Antibody variants against a Nif11 domain-containing protein

The target is a Nif11 domain-containing protein from Katanobacteria: MSDQNVQKLVTYITENSQYSLNQLESASLKAGYTAEEFNVAIEKIDKPSTESSALQNSDHETDTGLSKE

The starting antibody Fv, its heavy (H:) and light (L:) chains each numbered sequentially: VH: QVQLQQWGAGLLKPSETLSLTCAVYGVHVSNQRWYWIRQPPGKGLEWIGEISLRGKTYYNPSLKSRVTISVDTSKNQFSLKLSSVTAADTAVYYCARNSFPVGPGTYEGLEIWGQGTMVTVSS VL: DIQMTQSPSSLSASVGDRVTITCRASQSVGNFLNWYQQKPGKAPKLLIYAASNLASGVPSRFSGSGSGTDFTLTISSLQPEDFATYYCQQDTRSSTTFGQGTKLEIK

The two are predicted to dock like this:
């Protein structure tokens, strides 16, 4: 459920990149998403930390949440 | 379509401050991660720094004492300042953008580049 | 800081050859490794992102492989337009590092 909401927000943000993050966050909160969900979506869009990615990528090619395909 | 247009003074004297601007078209500047990269004539690419979503800056340790990257949301631009230049700072300077992922968890590299600005530092 | 070392620094090859360029990171970068082609007087062009994904519009003769610290760019059958300098790039966390470049000359 939380992962579904984060993925919807990732799509929303990337498809509406002409708007500021403040505008997109405001609209998301009004639509019933949480600030935490929005911040996690931003982290998935942004560059991940090497330490964070290394911990999540213990078996090399695994799903990091931010690097795929 | 995202496009970057860059400009700034191309000829500097030693000890001056290099100042370059990159205008962003097609996306909001706050909504992206922005890069500055340089290339001395005949040499390889060198990352100068980048600015993340929400404005956190990251700099090449070899340059960090002299470099500032900033964003102007009112003009949809981001900029580079490099203080106390020497001949070693002679290079082509590029602004660049990391493309949005194609779907969740996908990272694309630097697909969109400015046209480059040759900066020469002479005596 | 993460160092990126490319091999070889330069090479000459003939049209039709299979060409392999390697990139080694001083510590693991996961799959956060990109490859670029640069022709004289032009900005770099993205070839491969996330170690193995072909960028839009890039010919299928280009491929990338590897993860962690060891990465390879392969051109399966070299074409005259592939004369260029090639760069790997790690782009992780709070830093970006380019390899020193590999100059590919067509015989």
């Amino acid at each position: 459920m939380s992962d579904q909401n984060v993925q919807k927000l990732v799509t929303y943000i990337t498809e509406n990149s002409q708007y500021s993050l403040n505008q997109l966050e405001s609209a998301s909160l009004k639509a019933g998403y949480t600030a935490e969900e929005f911040n996690v979506a931003i982290e998935k869009i942004d560059k991940p930390s090497t330490e964070s990615s290394a911990l999540q990528n213990s078996d090399h090619e695994t799903d990091t949440g931010l690097s795929k395909e | 379509q995202v496009q970057l247009q860059q400009w700034g003074a191309g000829l500097l004297k030693p000890s001056e401050t290099l100042s370059l601007t990159c205008a962003v078209y097609g996306v909001h500047v706050s909504n992206q991660r922005w890069y500055w990269i340089r290339q001395p004539p005949g040499k390889g690419l060198e990352w100068i720094g980048e600015i993340s979503l929400r404005g956190k800056t990251y700099y090449n340790p070899s340059l960090k004492s002299r470099v500032t990257i900033s964003v102007d949301t009112s003009k949809n631009q981001f900029s580079l300042k490099l203080s106390s230049v020497t001949a070693a700072d002679t290079a082509v300077y590029y602004c660049a953008r990391n493309s949005f992922p194609v779907g969740p968890g996908t990272y694309e590299g630097l697909e969109i580049w400015g046209q480059g600005t040759m900066v020469t530092v002479s005596s | 800081d993460i160092q990126m070392t490319q091999s070889p620094s330069s090479l000459s090859a003939s049209v039709g050859d299979r060409v392999t360029i390697t990139c080694r990171a001083s510590q693991s970068v996961g799959n956060f490794l990109n490859w670029y082609q640069q022709k004289p007087g032009k900005a770099p062009k993205l070839l491969i992102y996330a170690a193995s994904n072909l960028a839009s519009g890039v010919p299928s003769r280009f491929s990338g492989s590897g993860s962690g610290t060891d990465f390879t760019l392969t051109i399966s059958s070299l074409q005259p337009e592939d004369f260029a300098t090639y760069y790997c790039q790690q782009d992780t966390r709070s830093s970006t590092t380019f390899g020193q470049g590999t100059k590919l000359e067509i015989k």

All structures and binding effects here are computed predictions, not measurements.

Problem: H:H28 lies in CDR-H1 and H:G105 in CDR-H3, with unknown contacts because the starting design has no reliable pose. Which way does predicted affinity move with H:H28->Y/H:G105->S?

Solution: Downward. The pose stays uncertain, and neither swap can be blamed alone. The starting design remains the current lead.

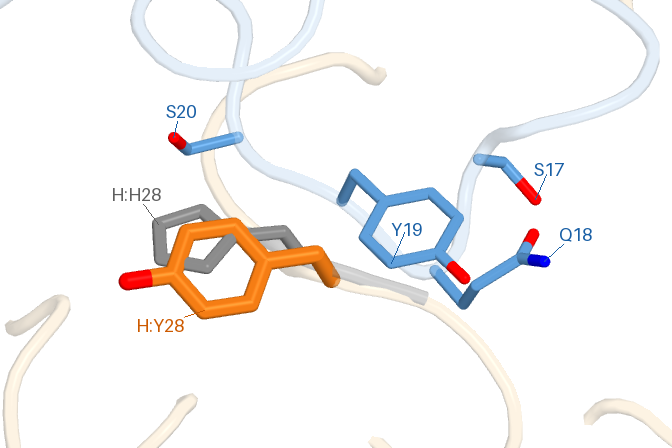
H:H28->Y with target S17, Q18, Y19 and S20; close-ups show old side chains in gray, new ones in orange and target residues in blue. Only one of the repeated predictions is pictured each time, with dashes for its possible hydrogen bonds; the text goes by what most predictions agree on, which may be fewer bonds.

Problem: H:Y107, in CDR-H3, has no established contacts. Does predicted binding survive H:Y107->N intact?

Solution: Yes, it is about unchanged. Trading the aromatic ring for a small amide leaves the pose unresolved, and the swap is not kept.

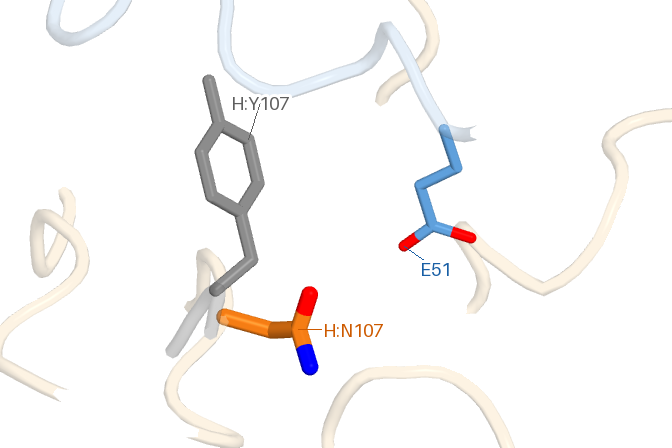
H:Y107->N with target E51, the old binder overlaid on the new pose.

Problem: The partners of L:S28, in CDR-L1, are unknown. If we make L:S28->V, do we expect to lose affinity?

Solution: No, predicted affinity holds. The more hydrophobic valine brings no dependable pose, and the current lead stays.

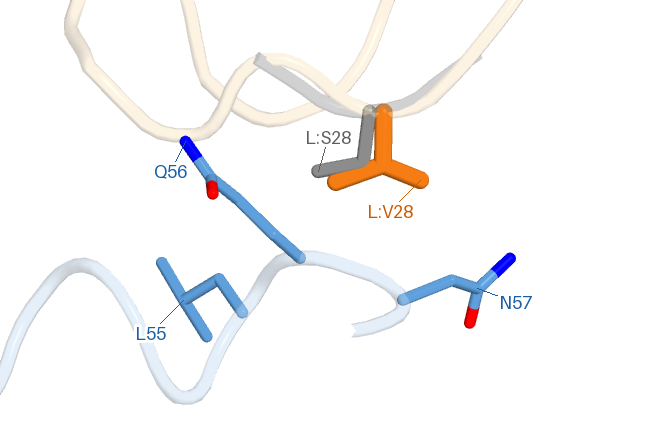
L:S28->V with target L55, Q56 and N57, the old binder overlaid on the new pose.

Problem: Neither H:R54 in CDR-H2 nor H:T106 in CDR-H3 can be placed against the target. Would H:R54->N/H:T106->I hurt how this binder sticks?

Solution: Yes, it is predicted to hurt, and both swaps are dropped. One removes a positive charge and the other a hydroxyl, but no trustworthy contacts explain the decline.

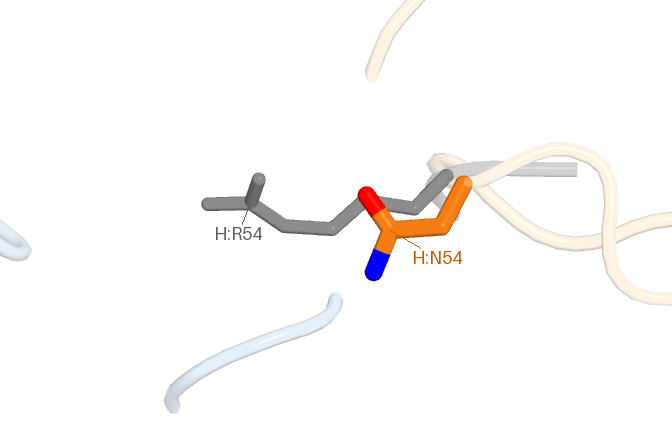
H:R54->N, the old binder overlaid on the new pose, with no target residue close enough to draw.

Problem: H:V27, in CDR-H1, has no known partner. What is the expected outcome of H:V27->A relative to the current lead?

Solution: Binding is likely impaired, so valine stays. Alanine offers less hydrophobic surface, which may matter, though the pose is too uncertain to tell.

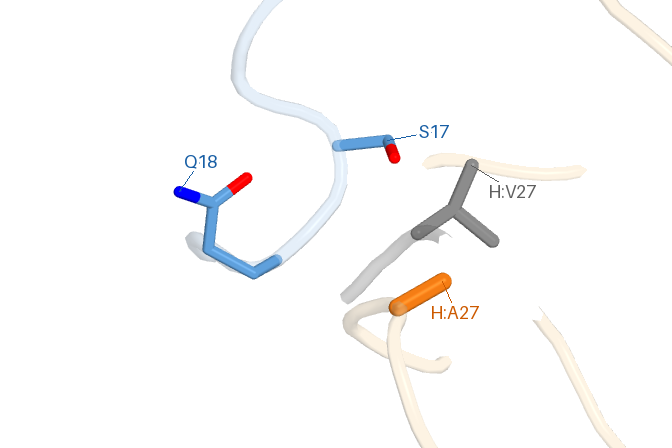
H:V27->A with target S17 and Q18.

Problem: H:P104 and H:T106 sit in CDR-H3, their contacts undetermined. Which way does predicted affinity move with H:P104->K/H:T106->I?

Solution: Upward, and this variant becomes the current lead. A credible pose appears, in which H:K104 only grazes target V10, L55 and S58, and H:I106 has no consistent partner. Such sparse contacts suggest a change in loop shape, although neither swap can take sole credit.

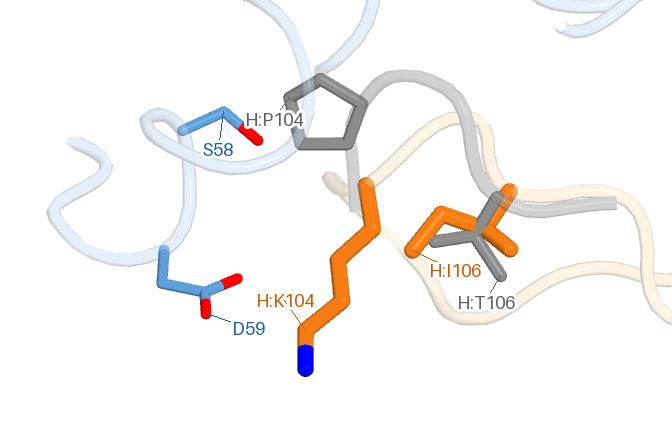
H:P104->K/H:T106->I with target S58 and D59, the old binder overlaid on the new pose.

Problem: H:E111, in CDR-H3, makes no lasting contact with the target. Does predicted binding survive H:E111->A intact?

Solution: Yes, essentially intact. The pose moves, but alanine finds no partner either, suggesting that this charge contributes little. The current lead is unchanged.

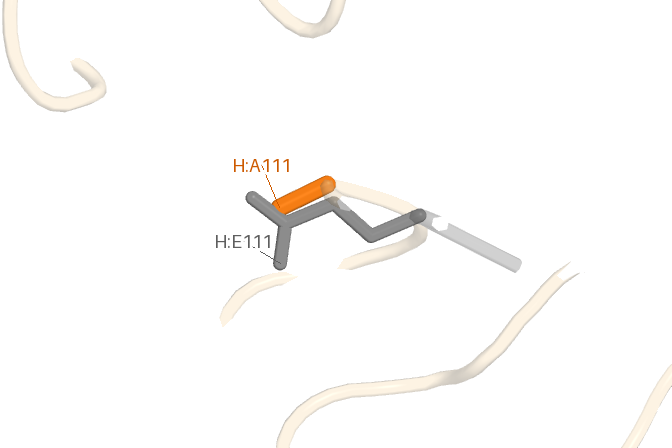
H:E111->A, with no target residue close enough to draw.

Problem: H:L53, in CDR-H2, rests against target L21, I42 and D46, while H:G103, in CDR-H3, brushes target Q7, T11 and T14. If we make H:L53->M/H:G103->E, do we expect to lose affinity?

Solution: Yes, predicted affinity falls, and the pair is discarded. Methionine keeps leucine's partners and adds target I45, while glutamate has no steady contact. In the shifted pose H:R54 reaches target I42, but H:V102 leaves target E15 and L:R93 stops packing against target K47. The loop may need glycine's flexibility, but the two effects cannot be separated.

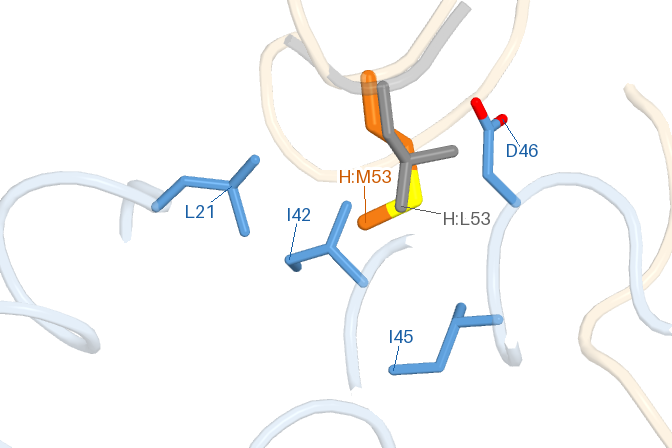
H:L53->M with target L21, I42, I45 and D46, the old binder overlaid on the new pose.

Problem: H:N31, in CDR-H1, hydrogen-bonds to the backbone of target S17 and Y19 and lies against target S17 and L21. Would H:N31->L hurt how this binder sticks?

Solution: No, it should help, and this variant becomes the current lead. Leucine gives up the hydrogen bonds but keeps the packing and adds target L24. The pose adjusts, parting H:V102 from target E15 and L:F32 from target T50. Covering the target's leucines with a nonpolar side chain probably outweighs these losses.

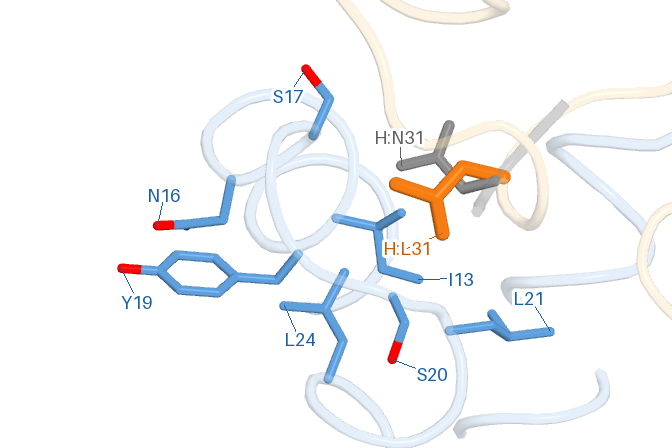
H:N31->L with target I13, N16, S17, Y19, S20, L21 and L24.

Problem: L:T96, in CDR-L3, hydrogen-bonds to target K47. What is the expected outcome of L:T96->L relative to the current lead?

Solution: Binding is likely impaired, so threonine stays. The pose changes and leucine has no stable contact, probably because it lacks a hydroxyl to offer the lysine.

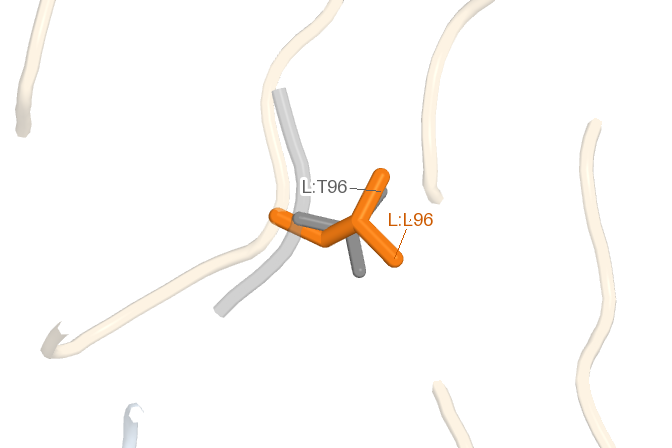
L:T96->L, the old binder overlaid on the new pose, with no target residue close enough to draw.

Problem: H:S30, in CDR-H1, hydrogen-bonds to the backbone of target L21, and L:R93, in CDR-L3, forms a salt bridge with target D46. Which way does predicted affinity move with H:S30->F/L:R93->W?

Solution: Sharply downward, and neither swap is kept. The model no longer settles on a pose. Bulky aromatics plausibly disrupt both polar interactions, though each swap's share is unknown.

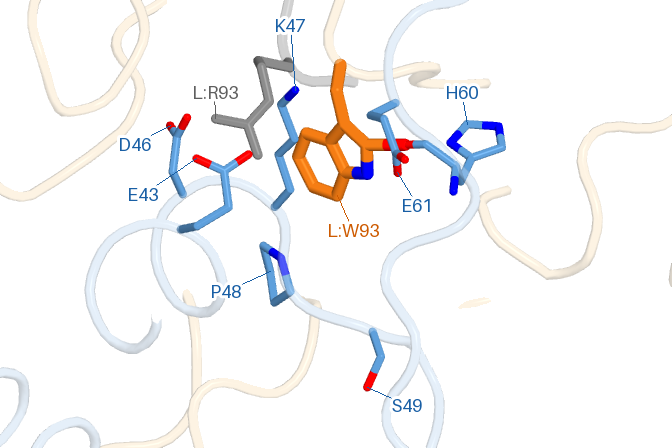
L:R93->W with target E43, D46, K47, P48, S49, H60 and E61.

Problem: L:T92, in CDR-L3, uses its backbone to hydrogen-bond with target K47. Does predicted binding survive L:T92->W intact?

Solution: No, it weakens greatly, and the current lead stands. The bond disappears and tryptophan merely skims target S49 in an altered pose. Tryptophan has the same backbone groups, so its bulk probably pushes them out of position.

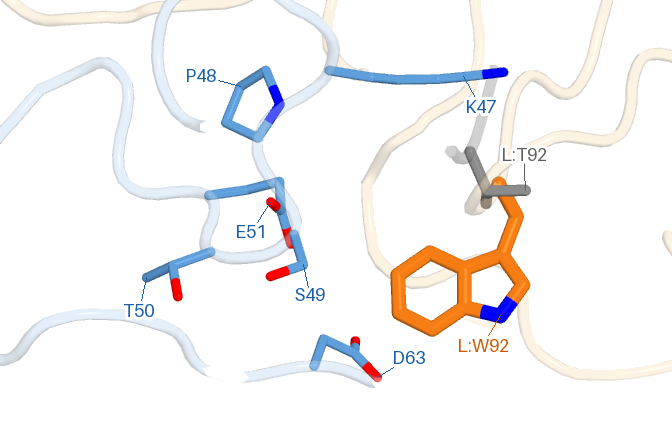
L:T92->W with target K47, P48, S49, T50, E51 and D63.

Problem: H:P101, in CDR-H3, sits against target I45. If we make H:P101->N, do we expect to lose affinity?

Solution: Yes, predicted affinity falls steeply, so proline stays. Asparagine holds no contact, and although L:R93 meets target S49 as the pose moves, H:F100 loses target T14. Proline likely supplies both a nonpolar surface and the rigidity that positions its neighbor.

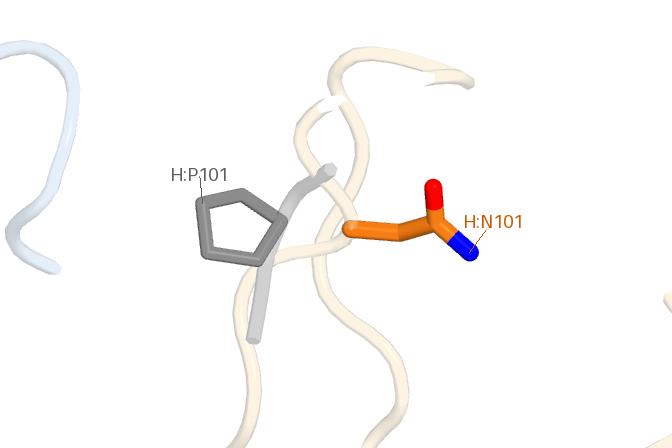
H:P101->N, the old binder overlaid on the new pose, with no target residue close enough to draw.

Problem: In the current lead, H:L53 of CDR-H2 touches target I42 and D46. Would H:L53->I hurt how this binder sticks?

Solution: No, it is predicted to help, and this variant becomes the current lead. Isoleucine adds target L21 and I45, and a pose shift returns L:F32 to target T50. Its branching may suit this hydrophobic patch. Methionine reached the same residues in a poorer variant, so either exact shape matters or the accompanying H:G103->E masked a benefit.

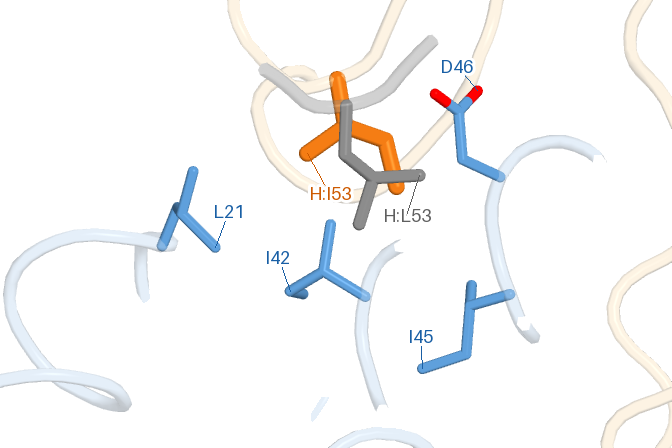
H:L53->I with target L21, I42, I45 and D46.

Problem: H:F100, in CDR-H3, packs against target I13, T14 and I45. What is the expected outcome of H:F100->Y relative to the current lead?

Solution: Binding is likely comparable, and phenylalanine stays. Tyrosine keeps target T14 and I45 but loses I13, while the shifted pose brings H:Y107 against target K47. The shared ring probably does most of the work.

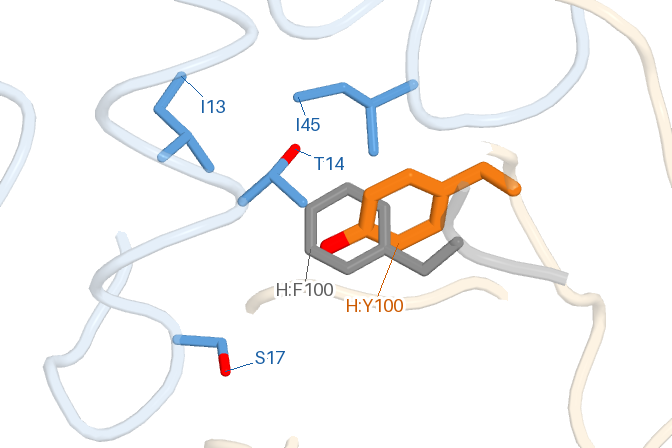
H:F100->Y with target I13, T14, S17 and I45.

The best design carries H:N31->L/H:L53->I/H:P104->K/H:T106->I and is predicted to bind far better than the start, with moderate confidence in its interface: VH: QVQLQQWGAGLLKPSETLSLTCAVYGVHVSLQRWYWIRQPPGKGLEWIGEISIRGKTYYNPSLKSRVTISVDTSKNQFSLKLSSVTAADTAVYYCARNSFPVGKGIYEGLEIWGQGTMVTVSS VL: DIQMTQSPSSLSASVGDRVTITCRASQSVGNFLNWYQQKPGKAPKLLIYAASNLASGVPSRFSGSGSGTDFTLTISSLQPEDFATYYCQQDTRSSTTFGQGTKLEIK

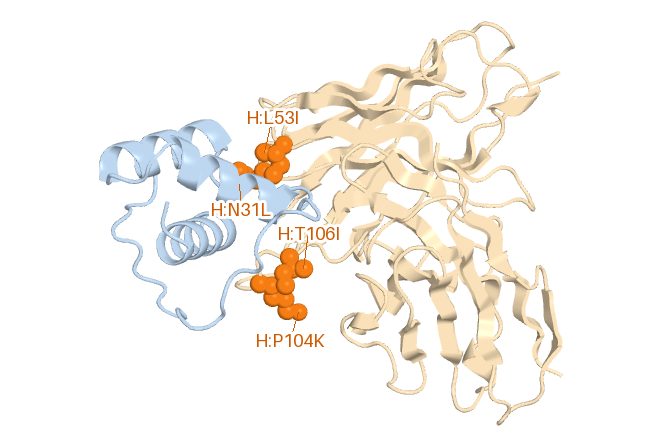
The whole final complex, with the target pale blue, the binder pale orange and side chains that differ from the start as orange spheres.

The predictions favor nonpolar side chains against the target's helices: H:L31 on L21 and L24, H:I53 on L21, I42 and I45, and an aromatic ring at H:100 on T14 and I45, with proline beside it at H:101. H:V27 and H:H28 engage the target loop around S17, while H:Y107 and L:F32 cover target P48 to T50.

Around this core, the models favor complementary charges and hydrogen bonds. Target K47 pairs with the acidic H:E50 and L:D91 and the backbone of L:T92. Target D46 forms a salt bridge with H:R33 and a backbone hydrogen bond with H:N98. H:R54 meets target E25 and N39, and H:S30 bonds to the backbone of target L21.

The predictions argue against tryptophan at L:92, asparagine at H:101, leucine at L:96, alanine at H:27, and large aromatics placed together at H:30 and L:93.